# Shaping a helical minibinder against a CHC2 zinc finger protein

The starting design was a 66-residue, three-helix minibinder modelled against a CHC2 zinc finger domain-containing protein from Streptosporangiaceae.

Target sequence: MTSINDPLNDRELFLLKAASPILDVVREHVDLQPTEEGGVKGLCPFHEETIPSFHVTPERGTWYCFGCSNGGDVVRFVEKLNNLTYAEAAVFLLRRLSRPTPPQVEQLKKLVGAPLRSV

Starting binder: PSKELVEEIRRKFKEEDHEEARIQMENLLEIFEKDDVPDEGLKNFLEIMKEFHKIWKKLLKILKNQ

Predicted complex (target, then binder):
Amino acid sequence: MTSINDPLNDRELFLLKAASPILDVVREHVDLQPTEEGGVKGLCPFHEETIPSFHVTPERGTWYCFGCSNGGDVVRFVEKLNNLTYAEAAVFLLRRLSRPTPPQVEQLKKLVGAPLRSV
Amino acid sequence: PSKELVEEIRRKFKEEDHEEARIQMENLLEIFEKDDVPDEGLKNFLEIMKEFHKIWKKLLKILKNQ
Repeated sequence: MTSINDPLNDRELFLLKAASPILDVVREHVDLQPTEEGGVKGLCPFHEETIPSFHVTPERGTWYCFGCSNGGDVVRFVEKLNNLTYAEAAVFLLRRLSRPTPPQVEQLKKLVGAPLRSV
Repeated sequence: PSKELVEEIRRKFKEEDHEEARIQMENLLEIFEKDDVPDEGLKNFLEIMKEFHKIWKKLLKILKNQ
């Protein structure tokens, strides 16, 4: 999966995604409503529609749109939303962490509260 | 989002000083590393931010070579 030429290895991607909860990022751009199934949905930002078909599954860290069949993780969301390369999307997410808010700091403290496992 | 809006957002992203933002993270790390009494949560936070700083430097090198 990951190669030397990839901008992020698997560990780096895991950390960036864990520090960038998909709901937090998507809510900046999409009005999301709860579903009866426990996830959230809204109007897709990637195609025109009037019936919500864009879904986020926070526990998986993924989104999927049943209207245009696009989906992915938070990095992919940023790629598509802003027409960015993978490396640019990663920088976009890192910029959100350059001056972390107090809630982000508390989140990151919990994220590494246990010893990192060897990979 | 419309094609025009997406292109405006991309243009603004390319105009942003990403090195300045990286330096802001570097400065944050320097401030926190002067902590008198390290607690485990703060230590873990700093380890993560150091990882992100390394990633950021790598990514900026990639972007400059494009």

Helix 3 supplied most of the interface, laying Phe45, Ile48, Phe52, Trp56 and Leu59 along a hydrophobic target surface that included Leu15, Val91, Leu94, Leu108 and Val112. At its edge, binder Glu51 and Lys58 formed salt bridges with target Arg11 and Glu12. Helix 2 lay over target residues 95 to 100, while helix 1 reached the region around target Asn83.

Every structure here was computed, and every effect came from comparing predicted interfaces, not from measurement. Each variant was built on the baseline, meaning the best design up to that point, and all substitutions were in the binder.

## Variant 1

For Pro1→Trp/Asn44→Trp/Ile48→Lys/Ile62→Tyr, predicted binding was much lower, and the starting design stayed the baseline. Binder Ile48 had nestled among target Leu108, Leu111 and Val112, with binder Asn44 also against that valine. The variant could not be placed reliably. A charge among those hydrocarbons was a plausible cause, though any of the substitutions could have contributed.

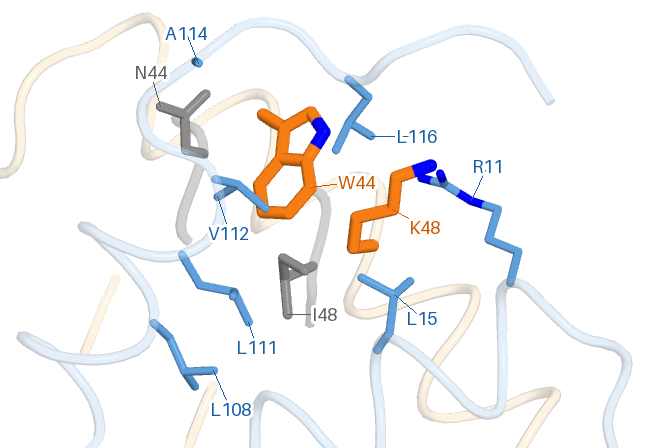
Ile48→Lys and Asn44→Trp are overlaid on the earlier pose near target Leu108, Leu111 and Val112, with old side chains gray, new ones orange and target residues blue. Only one of the repeated predictions is pictured each time, with dashes for its possible hydrogen bonds; the text counts only contacts that most of the models share.

## Variant 2

Given Phe45→His, the variant was expected to fall short of the baseline in binding. The phenyl ring had rested against target Pro100, Val105, Leu108 and Lys109, whereas histidine only grazed target Gln104. The smaller, more polar ring probably covered this greasy patch poorly.

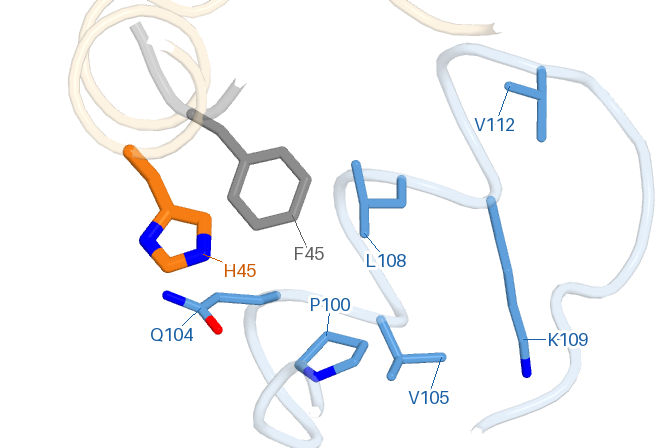
Phe45→His is shown with target Pro100, Gln104, Val105, Leu108 and Lys109.

## Variant 3

Lys14→Tyr, when placed in the baseline, shifted predicted binding very unfavorably. This helix 1 lysine had only brushed target Glu88, yet with tyrosine no dependable binding arrangement emerged. So marginal a contact did not explain so large a loss.

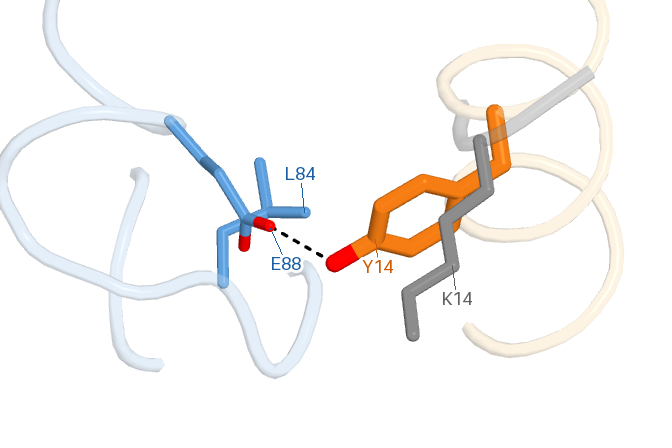
Lys14→Tyr is shown near target Leu84 and Glu88.

## Variant 4

The modelled grip of the Gln24→Ala variant tightened greatly, and it became the baseline. On helix 2, glutamine had skimmed target Ser98 and Arg99, while alanine sat against target Leu97. The binder shifted, and its Glu20 gained a salt bridge to target Arg95 and a backbone hydrogen bond to target Ser98. Meanwhile, helix 1 let go of target Asn82 and Asn83. Trimming a long polar side chain to a methyl apparently let helix 2 seat better.

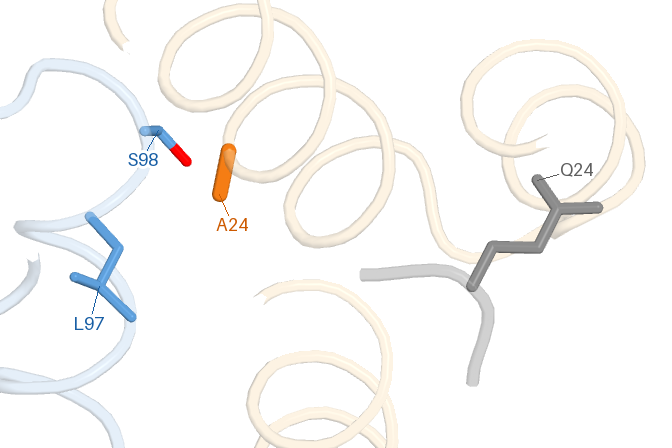
Gln24→Ala is shown beside target Leu97 and Ser98, with the old binder overlaid on the new pose.

## Variant 5

For Ala24→Tyr/Phe52→Leu/Ile55→Gln/Lys58→Ile, computed binding fell steeply, with no trustworthy placement. Binder Phe52 had contacted target Leu15, Ala19, Leu94 and Leu97, and binder Lys58 had held target Glu12 and the Pro7 backbone. Isoleucine can make neither polar bond, leucine offers less surface, and tyrosine may have crowded helix 2 away, but their shares could not be separated.

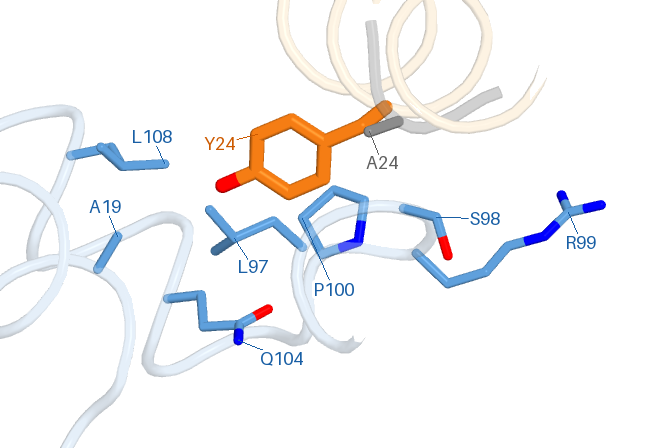
Ala24→Tyr is shown with target Leu97, Ser98, Arg99 and Pro100.

## Variant 6

With Glu20→Gln/Ala24→Ile/Ile48→Val/Gln66→Ser, the variant was expected to bind less well than the baseline. Binder Gln20 still leaned on target Arg95 but lacked the salt bridge and the hydrogen bond to target Ser98. Binder Ile24 and Val48 kept contact with target Leu97 and Leu111, respectively, leaving the lost polar bonds a reasonable suspect.

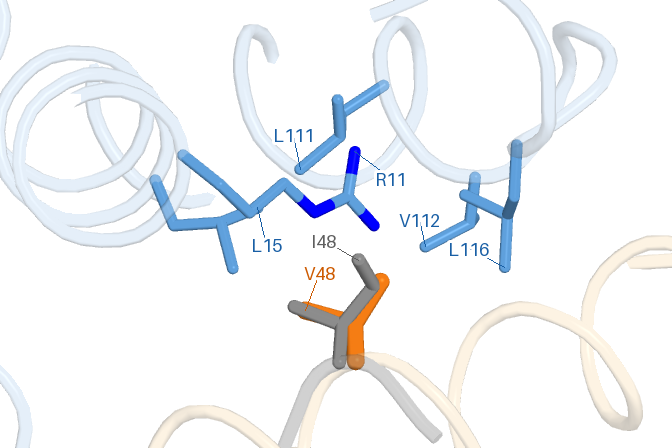
Ile48→Val is shown near target Leu111, Val112 and Leu116.

## Variant 7

Introducing Glu20→Thr/Ala24→Ser/Ile62→Val/Asn65→Ile moved predicted binding sharply downward. Binder position 20 lost target Arg95, and position 24 exchanged its contact with target Leu97 for a hydrogen bond to Arg99. Neither new helix 3 residue held the target. The binder shifted and regained starting contacts at target Asn82 and Asn83, suggesting that the improved seating of helix 2 had been undone.

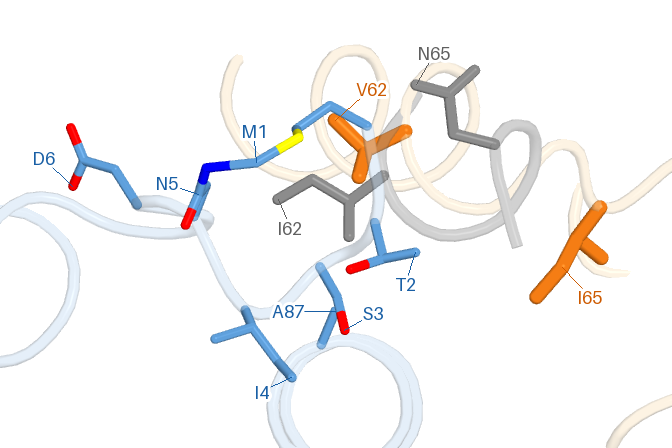
Ile62→Val and Asn65→Ile are shown with target Met1 through Asp6 and Ala87.

## Variant 8

The predicted grip of the Leu28→Tyr/Glu51→Asp/Trp56→Glu/Leu63→Ile variant loosened greatly. Binder Tyr28 and Ile63 kept their predecessors' partners, while Asp51 retained target Arg11 but lost Leu15. Binder Glu56 gave up target Leu94 and paired with Arg95, which binder Glu20 released as the pose shifted. Losing the indole and setting two acids in competition for one arginine may both have hurt.

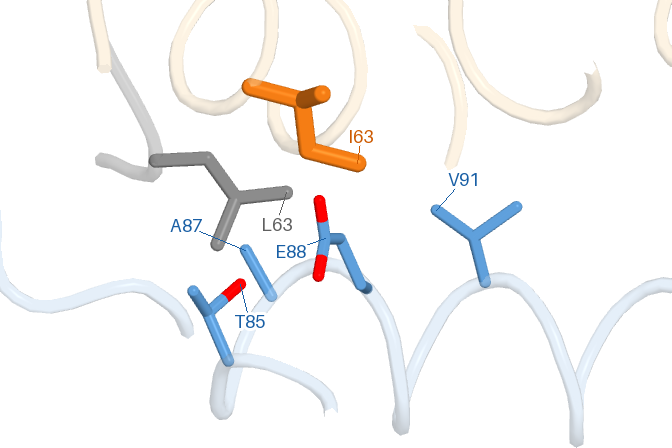
Leu63→Ile is shown with target Thr85, Ala87, Glu88 and Val91.

## Variant 9

For Lys61→Pro, modelled binding was lower. Neither residue made a lasting contact with the target, so the effect was presumably indirect. Proline lacks the amide hydrogen needed for helical bonding and may have distorted the end of helix 3.

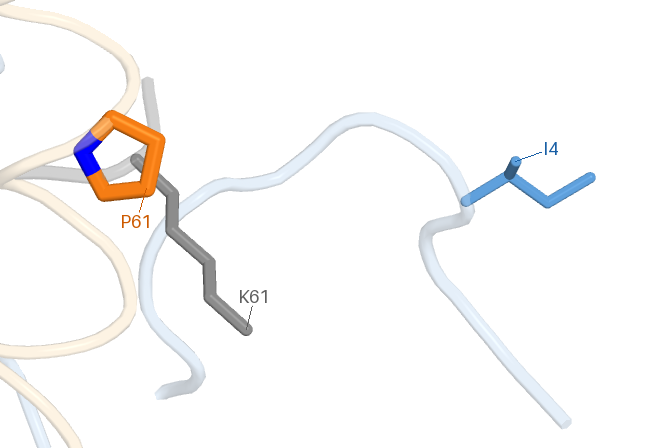
Lys61→Pro is shown near target Ile4.

## Variant 10

Given Glu20→Ser, the variant was expected to trail the baseline in binding. Glutamate had paired with target Arg95 and made a backbone hydrogen bond to Ser98, whereas serine kept only a glancing contact with the latter. This lone substitution supported the idea that position 20 benefits from reach and negative charge.

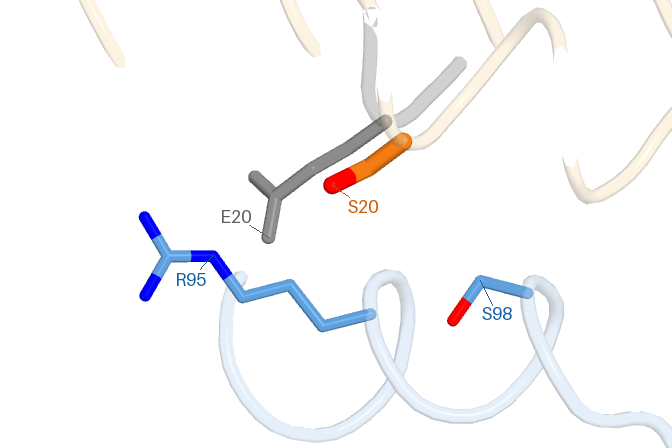
Glu20→Ser is shown with target Arg95 and Ser98.

## Variant 11

Pro1→Met, when placed in the baseline, shifted computed binding unfavorably. The proline had touched target Pro45 in the starting design, but by now it had no persistent partner, and methionine found none. The contacts offered no explanation.

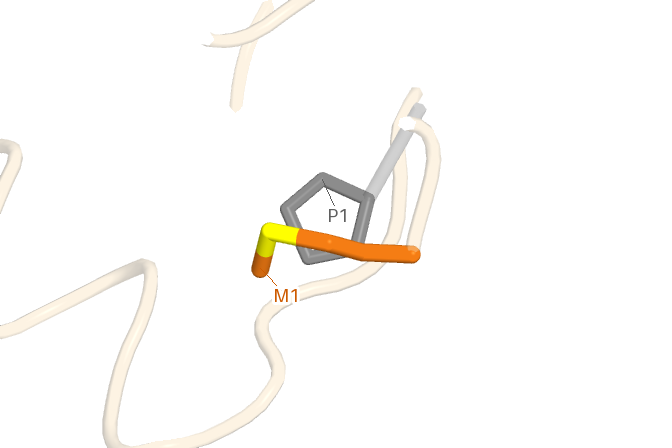
Pro1→Met is shown with no target residue close enough to draw.

## Variant 12

The modelled hold of the Val37→Asp/Glu51→Asn/Trp56→Tyr/Ile62→Gln variant weakened severely, and its position became uncertain. Binder Val37 had touched target Ala114, Glu51 had paired with target Arg11, and Trp56 had covered target Leu94 and Arg95. Surrendering a charge pair and nonpolar surface together was probably too costly.

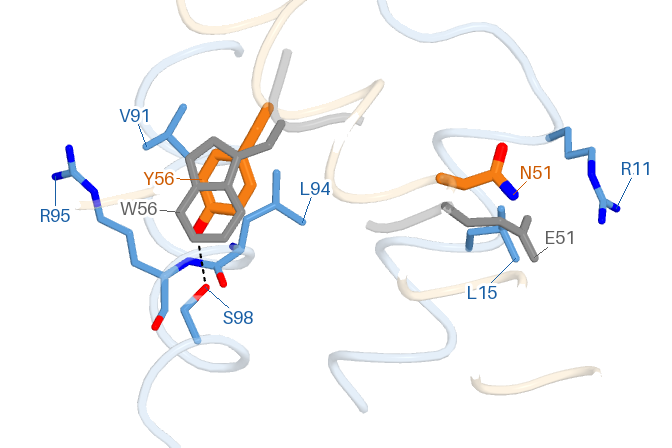
Trp56→Tyr and Glu51→Asn are shown with target Arg11, Leu15, Leu94 and Arg95.

## Variant 13

For Lys14→Glu/His18→Val/Asp35→Leu/Leu63→Val, predicted binding was higher, and all four joined Ala24 in the new baseline. Binder positions 14 and 18 had no stable target contact before or after. Position 35 lost its salt bridge to target Lys109, and position 63 kept target Ala87 and Glu88 but lost Val91.

Elsewhere, binder Ile31 gained target Pro100 and binder Gln66 hydrogen-bonded to target Thr85, while some contact with target Ser98 disappeared. A subtle resettling may have outweighed the losses, but no single substitution could be credited.

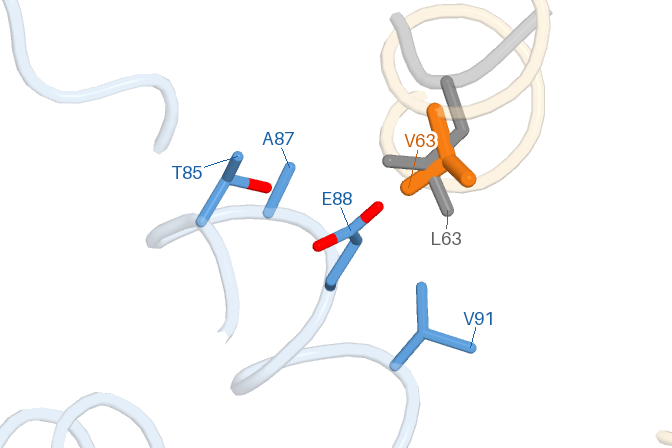
Leu63→Val is shown with target Thr85, Ala87, Glu88 and Val91.

## Variant 14

Given Val63→Tyr, the variant was expected to fall far short of the baseline in binding. Valine had fitted against target Ala87 and Glu88, but tyrosine kept only the glutamate. The ring was probably too bulky for a site that had accommodated aliphatic side chains.

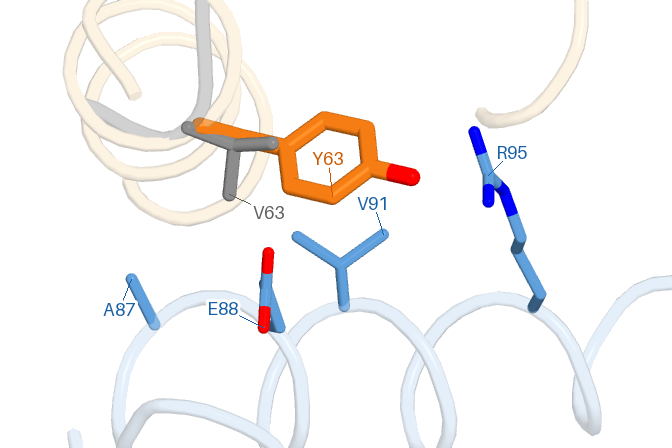
Val63→Tyr is shown with target Ala87, Glu88, Val91 and Arg95.

## Variant 15

Placing Trp56→Tyr in the baseline lowered predicted binding. Tyrosine stayed against target Leu94 and added a hydrogen bond to its backbone, but lost target Arg95. Binder Ile31 also parted from target Pro100. The broad indole face seemed to be worth more than the new bond.

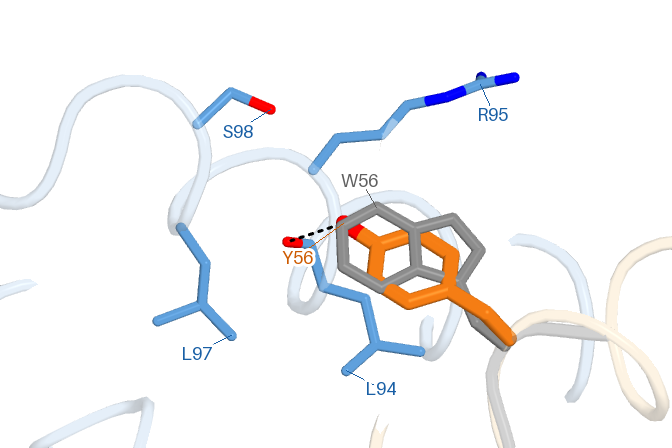
Trp56→Tyr is shown with target Leu94, Arg95, Leu97 and Ser98.

## Variant 16

The computed grip of the Leu35→Lys/Asn44→Gln/Phe52→Met/Gln66→Glu variant loosened. Binder Asn44 had hydrogen-bonded to the target backbone at Val112 and Ala114, which the longer glutamine failed to do. Binder Met52 kept target Leu15 but lost Ala19 and Leu94, and binder Glu66 brought its charge near target Glu88. A new salt bridge from binder Lys35 to target Glu106 apparently could not compensate.

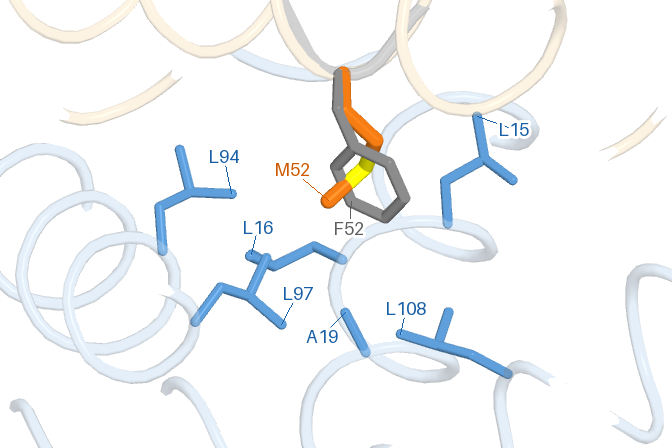
Phe52→Met is shown with target Leu15, Ala19, Leu94 and Leu97.

## What the target appeared to want

The best design was variant 13, carrying Lys14→Glu/His18→Val/Gln24→Ala/Asp35→Leu/Leu63→Val. It was predicted to bind far better than the start, through a confidently modelled interface.

Final binder: PSKELVEEIRRKFEEEDVEEARIAMENLLEIFEKLDVPDEGLKNFLEIMKEFHKIWKKLLKIVKNQ

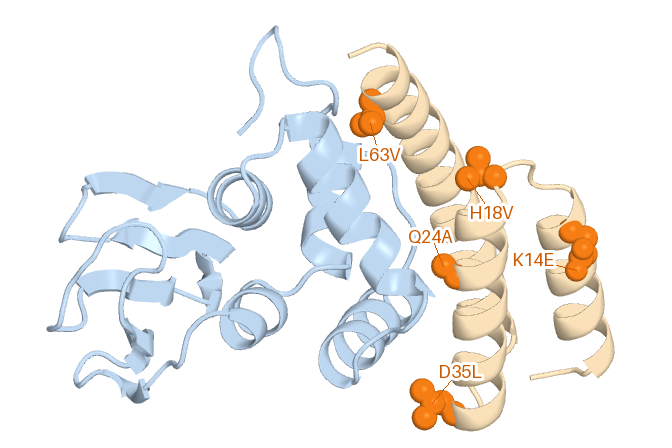
The final complex is shown with the target pale blue, the binder pale orange and side chains that differ from the start as orange spheres.

The predictions favored a hydrophobic stripe on binder helix 3, formed by Ile48, Phe52, Trp56 and Leu59, with tryptophan preferred to tyrosine at 56 and a compact aliphatic residue at 63. On helix 2, they favored a small nonpolar alanine at 24 against target Leu97 and glutamate at 20 for target Arg95. Binder Leu28, Ile31 and Phe32 covered the patch running from target Pro100 to Val112.

Polar contacts lined the edges: binder Glu51 to target Arg11, Lys58 to target Glu12, Asn44 to the target backbone and Gln66 to target Thr85. These were only changed in combinations, so their individual worth was less certain.

The predictions argued against shrinking the interface aromatics, removing the acid at 20, putting a bulky ring at 63 or placing proline in helix 3. More tentatively, they disfavored charges within the hydrophobic stripe.